Biochemist: The target is ribosome-binding factor A from Brockia lithotrophica, possibly just one domain of it: MGKVRAMRVAEGIRREVGELLLRGVKDPRLKHFHVTRVEVSQDLSVARVHVGFLGPEAEEAAAFAALERAAGFFRSEVGKVLGLRHAPEIRFHLDPSARHSQRIQELLREVREEASASPGFAQDSQEPERGTFEEPHG
The starting binder is an antibody Fv, heavy domain (H:) then light domain (L:), each numbered straight along its chain: VH: EVQLVESGGGLVQPGGSLRLSCSASGFTFRFDFMHWVRQVPGKGLVWISFTDSQEDYTAYADSVRGRFIISRDNAKNTLYLEMNNLRGEDTAVYYCARERINSDDWGQGTLVTVSS VL: DIQLTQSPDSLAVSLGERATINCKSSQSLFDDELGRDLLNWYQQRPGQPPRLLIHWASRRASGVPDRFSGSGFGTDFTLTITSLQAEDVAIYYCQQDFDETYTFGQGTKLEIK

This is the structural model for those sequences.
Amino acid sequence: MGKVRAMRVAEGIRREVGELLLRGVKDPRLKHFHVTRVEVSQDLSVARVHVGFLGPEAEEAAAFAALERAAGFFRSEVGKVLGLRHAPEIRFHLDPSARHSQRIQELLREVREEASASPGFAQDSQEPERGTFEEPHG
Amino acid sequence: EVQLVESGGGLVQPGGSLRLSCSASGFTFRFDFMHWVRQVPGKGLVWISFTDSQEDYTAYADSVRGRFIISRDNAKNTLYLEMNNLRGEDTAVYYCARERINSDDWGQGTLVTVSS
Amino acid sequence: DIQLTQSPDSLAVSLGERATINCKSSQSLFDDELGRDLLNWYQQRPGQPPRLLIHWASRRASGVPDRFSGSGFGTDFTLTITSLQAEDVAIYYCQQDFDETYTFGQGTKLEIK
């Protein structure tokens, strides 16, 4: 019972935080974040919001600190939009998996450097899922 | 605009199988909870099944548990309902529906008829 | 399973008047953690799929006119339609999302007198 309830709130939070990161914040450091997953406690008191950072690596720590300082803003907006009487506390967690994938692809490219004269090799960088950012009614 | 289009309905014999599809467009399908709901013509609505956005959790009405399988392919923006061991009481219009906190979207439905 | 019983099964109301539809649940739908009653109202016009009218007992869905309102608590809920219009001819369903069975009420047919 509580599991489904927490899942519904988590999906709502994922959507709303994603929208806020895309369109609701002015700080340019925060625009490099995207939500990878959200976990909500069974009593709905805490939401763990996992984010990936696709900006310059040197800026990641400062940008994440700014995101953490904005947690109260995200909590307030989530509570309003979802109609929650008691909005969960928002705790951001940095997810390294997007940067990991980039490093793996860079290593593969380096291994192929002698064969890199192959002109037809296409490199596709796939963004993590950003479907809410394509909301058609923007 | 948001569109949900069901397909795969038709006439099937008792004990047979069908697979329904629901093609989604106009929204970011991979973030939404999706449902199947059926309606016998002239009768009320009956919920069948739902899946969360990543197919990590699914639930079924007792009347279809063990016979129906909900699934989704987020890369193709498509929801599925595999219906096995069909019975006469499974005859209905089947709707797919998108769940959002303060809104929903429904398809026009696809008719499944289970008859000898 | 949570059972939802609507009353009346049908009603006829004059244009511009008020219609009232009740829904009674076999158990409380109040969720302590959300602070909300998890009962929804749907409208199904002839030949159309259903659409959400009221979410969590009293929250109007997007695009729903102000003449639709929901109220109630625990086990007893009411859908009220004021200033009834011709396009309000439909079957109305209550539905719960308190547990994983997502039960609908049996429906209430609204006609113009």
Where does it sit on the target?

Structural biologist: Mostly on a helical face rich in arginine. In the modelled complex, H:F31 and H:F33 cover target R14, M7, R8 and E11, while H:Y57 lies over target K3, V4 and M7. H:E99, in CDR-H3, forms a salt bridge with target R8. On the light chain, L:D31 pairs with target R5, L:E33 and L:L34 rest against target R5 and L44, and the side chain of L:R36 hydrogen-bonds to the backbone of target G83. Everything we discuss here, structures and outcomes alike, is computed by a structure prediction model, and no experiment has tested it.

Biochemist: Start in CDR-H3. Would H:E99→D disrupt binding to the target?

Structural biologist: No, the model predicts better binding, so this variant becomes the running best. The shorter aspartate keeps the acid and its salt bridge with target R8. Nearby, the backbone of H:R100 gains a hydrogen bond to target R15, and H:I101 now touches target R8. Perhaps the shorter side chain lets the loop sit closer, though that is an inference.

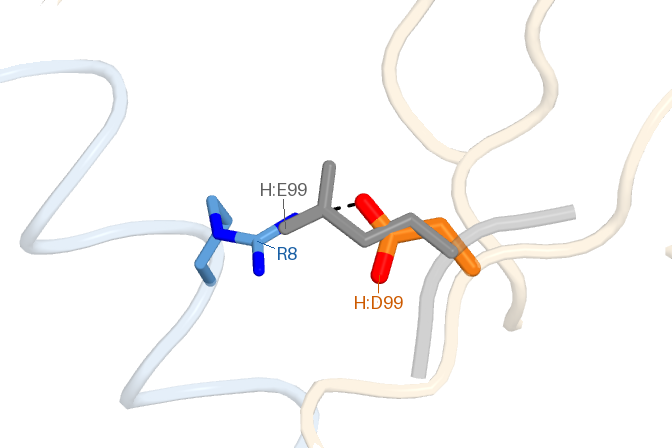
Close-up of H:E99→D with target R8; the old side chain is gray, the new one orange and the target blue. The close-ups each come from a single predicted structure, whose polar contacts are dashed; the text follows the consensus of the predictions, so the two can differ.

Biochemist: Now CDR-H2. Is binding to the target preserved in the H:Q54→E variant?

Structural biologist: Yes, it is predicted to be essentially unchanged, so the running best stays. Neither the glutamine nor the glutamate holds a steady contact with the target, which fits a neutral result. The shifts are elsewhere: H:Y57 loses target K3, the side chain of L:R59 gains a hydrogen bond to the backbone of target K80, and H:R30 comes near target R14, which has the same charge.

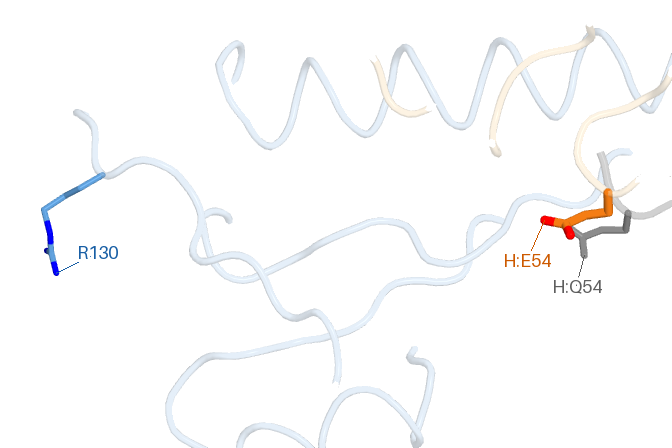
Close-up of H:Q54→E with target R130.

Biochemist: Hypothetically, would L:Y102→P, in CDR-L3, make this binder worse at binding the target or better?

Structural biologist: Neither, by prediction; the running best is kept. L:Y102 only grazes target V4 and R8, and the proline reaches nothing steadily. With so little contact at stake, a small effect is reasonable. Around it, L:E33 picks up a salt bridge with target R5, while H:I101 loses its contact with target R8.

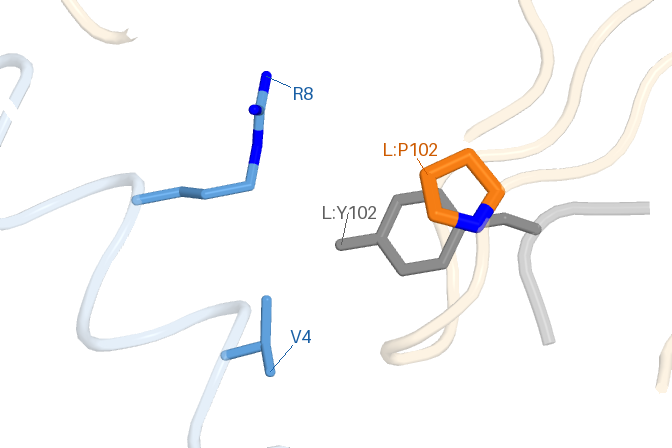
Close-up of L:Y102→P with target V4 and R8.

Biochemist: Back to the aspartate we just gained. Would H:D99→Y disrupt binding to the target?

Structural biologist: Yes, severely, according to the prediction, and the swap is dropped. H:D99 makes a salt bridge with target R8. Tyrosine has no negative charge to replace it, which is the likeliest reason for the loss. The model doesn't settle on a trustworthy placement for this variant, so its new contacts can't be read.

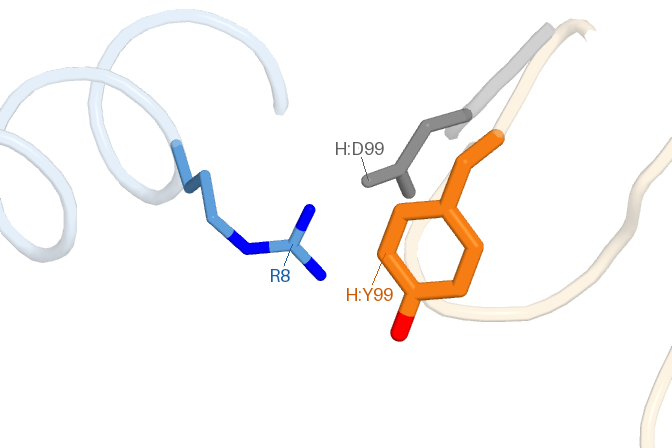
Close-up of H:D99→Y with target R8, the variant laid onto the earlier design's pose.

Biochemist: Two swaps together in CDR-L1, then: L:E33→P and L:G35→Q. Is binding to the target preserved?

Structural biologist: Preserved and improved, the model predicts, and both swaps are carried forward. L:E33 lies against target D43 and L44; the proline keeps those contacts and adds target R5. L:G35 has only a slight touch on target R85, whereas the glutamine rests against that arginine and its backbone hydrogen-bonds to it. One contact goes: the H:R100 backbone bond to target R15. Removing an acid beside target D43 may help, but the pair was tried together, so neither swap can claim the gain.

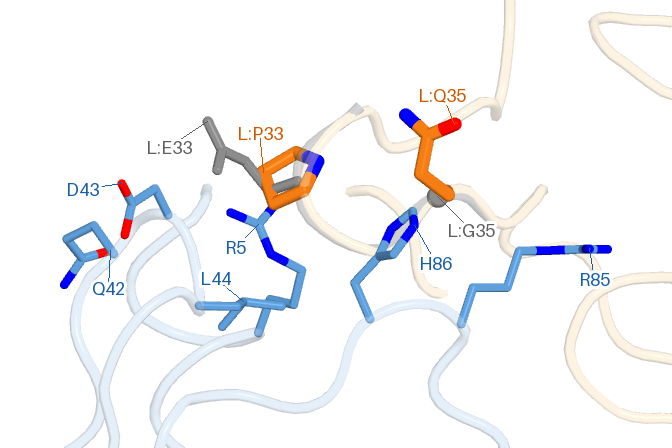
Close-up of L:E33→P and L:G35→Q with target R5, Q42, D43, L44, R85 and H86, the old binder laid onto the new pose.

Biochemist: Further along the light chain, hypothetically, would L:H55→L with L:W56→K make this binder worse at binding the target or better?

Structural biologist: Much worse, by prediction, so the running best stands. L:H55, a framework residue, lightly touches target L82, and L:W56, in CDR-L2, covers target L84. Lysine gives up the broad aromatic surface that suits a leucine, which may be part of the trouble. The two swaps aren't separated, though, and the variant's predicted pose is too uncertain to show what replaces those contacts.

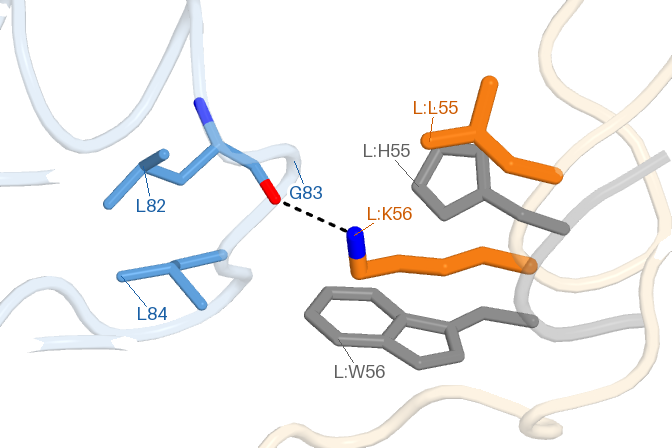
Close-up of L:H55→L and L:W56→K with target L82, G83 and L84.

Biochemist: Would H:F31→Y, in CDR-H1, disrupt binding to the target?

Structural biologist: No, predicted binding looks undisturbed, and the running best remains as it was. Phenylalanine lies against target R14. Tyrosine does too, adding a backbone hydrogen bond to R14 and a contact with target E135, but the whole pose shifts. Both side chains are aromatic, so either can cover the arginine, and the additions bring no predicted gain.

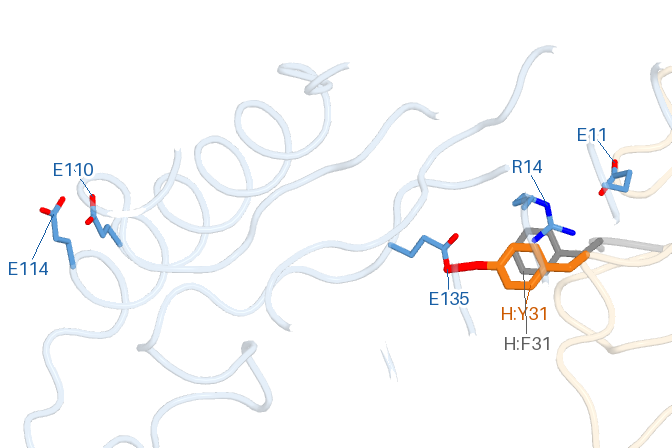
Close-up of H:F31→Y with target E11, R14, E110, E114 and E135.

Biochemist: A triple across three loops: H:R30→H, H:D99→T and L:W56→L. Is binding to the target preserved?

Structural biologist: No, it is predicted to fall sharply, and none of the three is kept. H:R30 has no steady target contact to lose. H:D99 has its salt bridge with target R8, and L:W56 its packing on target L84. Threonine, like tyrosine before it, carries no charge to pair with R8, so that swap is a natural suspect. It is only a suspect, since the three came together and the model finds no reliable pose.

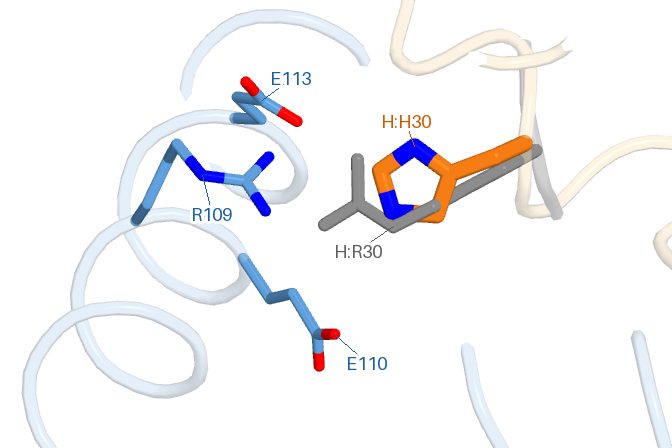
Close-up of H:R30→H with target R109, E110 and E113, the variant laid onto the earlier design's pose.

Biochemist: Hypothetically, would H:D104→S, late in CDR-H3, make this binder worse at binding the target or better?

Structural biologist: Better, the model predicts, and the serine joins the running best. Yet neither aspartate nor serine steadily touches the target, so any benefit must be indirect. The H:R100 backbone gains a hydrogen bond to target R8, H:I101 reaches target V9, and L:F98 meets target M1. Those changes accompany the gain, but they don't show how the serine brings it about.

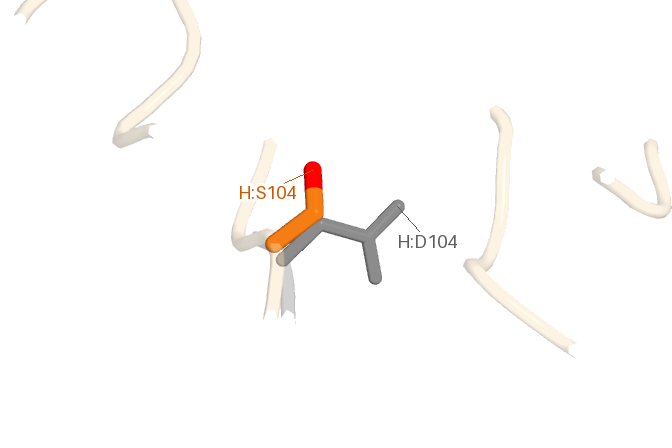
Close-up of H:D104→S, with no target residue close enough to be drawn.

Biochemist: With that serine in place, would H:F31→Y disrupt binding to the target?

Structural biologist: No, it is again predicted to make no real difference, and phenylalanine stays. Here tyrosine simply takes over the packing on target R14. The aromatic ring seems to be what counts, with the extra hydroxyl adding nothing noticeable.

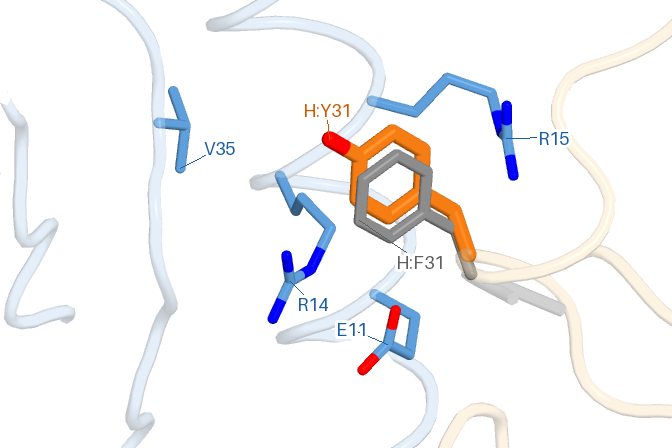
Close-up of H:F31→Y with target E11, R14, R15 and V35.

Biochemist: Another triple, all at contact positions: H:F50→Y, H:I101→F and L:L34→V. Is binding to the target preserved?

Structural biologist: No, a large loss is predicted, so all three are set aside. H:F50 packs on target V4, but the tyrosine only brushes it. H:I101 covers target R8 and V9; phenylalanine keeps R8 and trades V9 for L82. L:L34 rests on target R5 and L44, and valine holds both while adding L84. Elsewhere, H:F31 loses target R14 and H:D52 loses target M7, despite a new salt bridge between H:R100 and target E19. Tyrosine's polar hydroxyl may sit poorly by V4, but the contacts can't assign blame among three swaps.

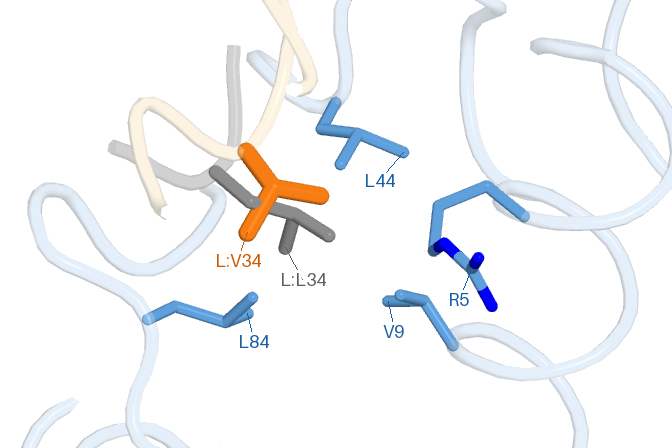
Close-up of L:L34→V with target R5, V9, L44 and L84.

Biochemist: Three neighbours in CDR-H2: H:D52→A, H:S53→G and H:Q54→E. Hypothetically, would they make this binder worse at binding the target or better?

Structural biologist: Better, by prediction, and all three are carried forward. H:D52 packs on target M7, which the smaller alanine just grazes, while H:E55 now covers that methionine. Position 53 has no steady contact before or after. H:E54 forms a salt bridge with target R14, where the glutamine had no steady contact, and H:R100 gains one with target E11. L:F98 does lose target M1. The new charge pairs plausibly help, but H:Q54→E was neutral by itself in an earlier background, so the credit belongs to the group.

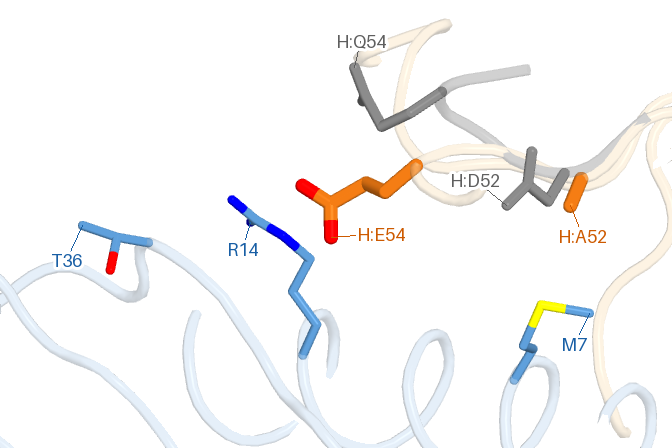
Close-up of H:D52→A and H:Q54→E with target M7, R14 and T36.

Biochemist: So H:R100 now has an acidic partner. Would H:R100→Y disrupt binding to the target?

Structural biologist: Yes, the model predicts a large loss, and arginine stays. H:R100 pairs with target E11 and also lies along target R15, despite the matching charge there. Tyrosine keeps the packing on R15 but has no positive charge to offer E11, which probably costs it. The pose shifts as well, with H:F33 now touching target V4 and H:R98 approaching R15.

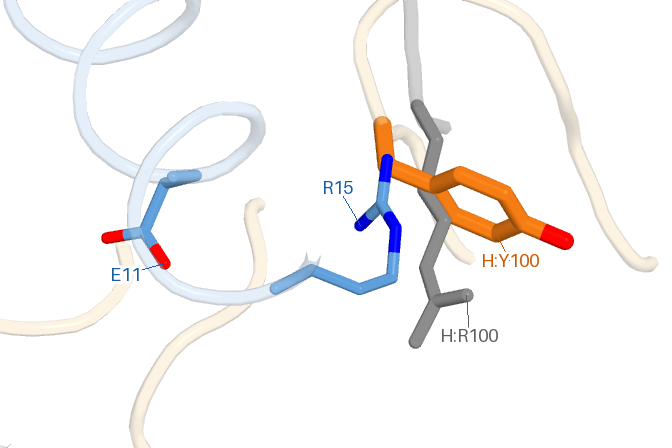
Close-up of H:R100→Y with target E11 and R15.

Biochemist: Next, H:N102→G in CDR-H3 with L:Q35→G and L:R36→N in CDR-L1. Is binding to the target preserved?

Structural biologist: Yes, essentially preserved in the prediction, so the running best doesn't change. The side chain of H:N102 hydrogen-bonds to the backbone of target V81, and glycine loses that. L:Q35 trades its packing and backbone bond at target R85 for light touches on R85 and H86. L:R36 bonds through its side chain to the backbone of target G83; asparagine does the same and adds the backbone of R85. The backbones of L:P33 and L:L34 also gain hydrogen bonds, to H86 and to both R85 and H86 respectively, while L:P33 gives up target R5. Gains and losses may offset one another, though the separate effects are hidden.

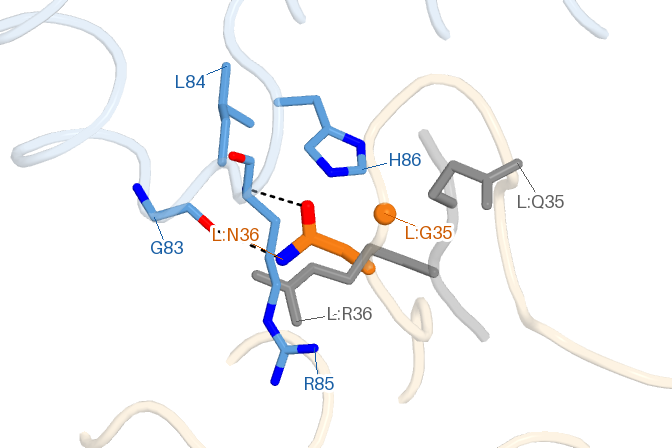
Close-up of L:Q35→G and L:R36→N with target G83, L84, R85 and H86.

Biochemist: Hypothetically, would L:L34→W make this binder worse at binding the target or better?

Structural biologist: Much worse, the model predicts, so leucine is retained. It packs on target R5 and L44. Tryptophan keeps both and even adds target V9, but L:P33 loses R5 and L:R59 loses G83. The larger side chain may crowd its neighbours, a reminder that more contact at one position needn't mean a better interface.

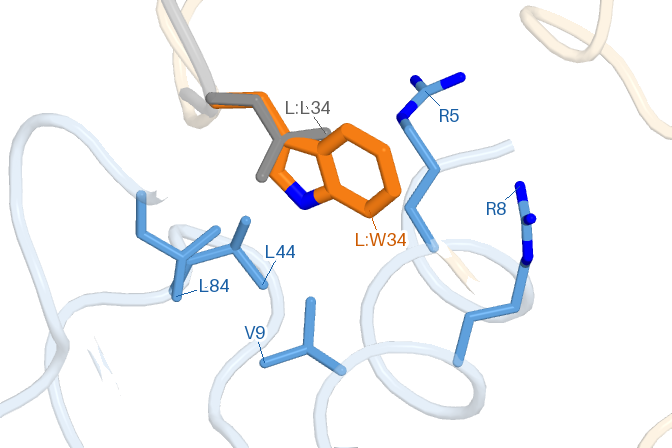
Close-up of L:L34→W with target R5, R8, V9, L44 and L84.

Biochemist: Return to H:R100 with a gentler change. Would H:R100→K disrupt binding to the target?

Structural biologist: Yes, a plain loss is predicted, though not as heavy as with tyrosine, and arginine stays again. Lysine still packs on target R15 and keeps the positive charge, but its salt bridge with target E11 is gone. H:F33 gains a backbone hydrogen bond to E11, evidently without making up the difference. Losing the pairing with E11 is a reason that fits both replacements.

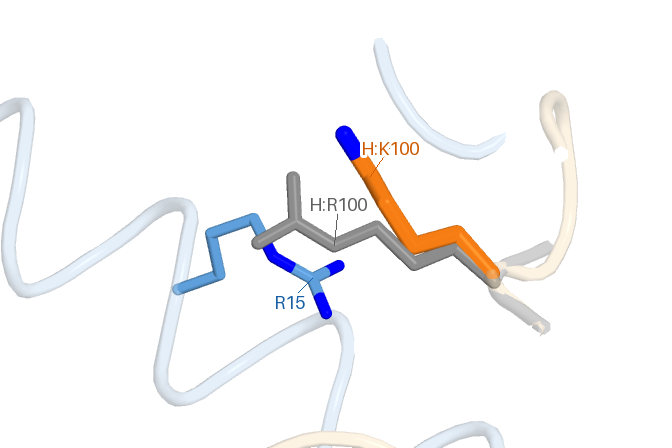
Close-up of H:R100→K with target R15, the old binder laid onto the new pose.

Biochemist: Is binding to the target preserved in the L:Q35→D variant?

Structural biologist: Yes, it is predicted to be about equal, and glutamine remains. Aspartate keeps the backbone hydrogen bond to target R85 and the packing there, then adds contact and a hydrogen bond with target H86. An acid between two such residues looks sensible on charge, yet the prediction shows no benefit.

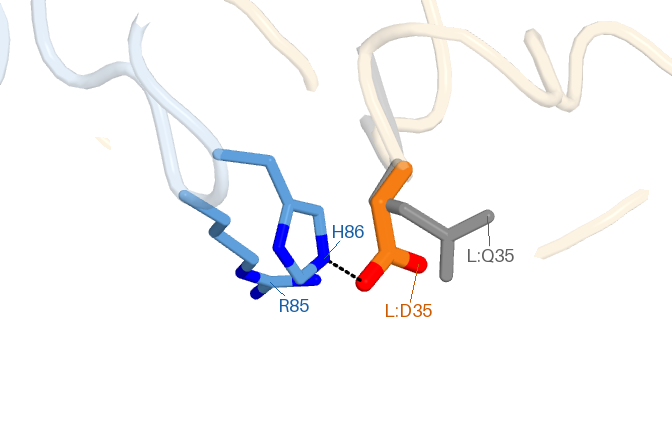
Close-up of L:Q35→D with target R85 and H86.

Biochemist: Which design is the overall best, then?

Structural biologist: The running best from the CDR-H2 triple, predicted to be far better than the start. It carries H:D52→A, H:S53→G, H:Q54→E, H:E99→D, H:D104→S, L:E33→P and L:G35→Q: VH: EVQLVESGGGLVQPGGSLRLSCSASGFTFRFDFMHWVRQVPGKGLVWISFTAGEEDYTAYADSVRGRFIISRDNAKNTLYLEMNNLRGEDTAVYYCARDRINSSDWGQGTLVTVSS VL: DIQLTQSPDSLAVSLGERATINCKSSQSLFDDPLQRDLLNWYQQRPGQPPRLLIHWASRRASGVPDRFSGSGFGTDFTLTITSLQAEDVAIYYCQQDFDETYTFGQGTKLEIK

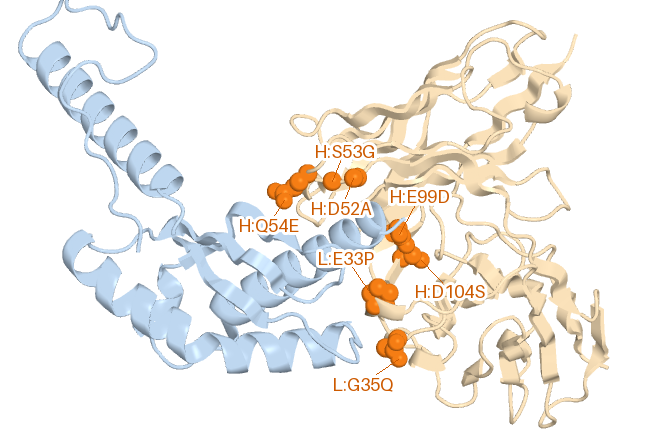
The whole final complex, with the target pale blue, the binder pale orange and the side chains that differ from the start as orange spheres.

Biochemist: What does this target want from a binder?

Structural biologist: The predictions favor a few well-placed charges set among snug nonpolar contacts. At H:99, a short acid facing target R8 does best; glutamate also makes the bridge but ranks lower, and tyrosine is very costly. At H:100, they favor arginine, which pairs with target E11 where lysine and tyrosine don't. H:E54 can pair with target R14, though its benefit appears only alongside the changes at 52 and 53.

For the nonpolar patches, H:31 needs an aromatic ring over target R14, and phenylalanine or tyrosine will do. L:34 favors leucine against target R5 and L44; tryptophan is too much, while valine was tried only within a losing triple. Keeping H:F50 by target V4 and L:W56 by target L84 is prudent, but no variant isolates either one. Proline at L:33 and glutamine at L:35 did well as a pair, and L:35 then tolerates aspartate.

The things to avoid are removing the acid at H:99, replacing the arginine at H:100, and enlarging L:34 just to gain contact. And keep some humility about H:104, where serine is favored over aspartate for reasons the contacts don't reveal.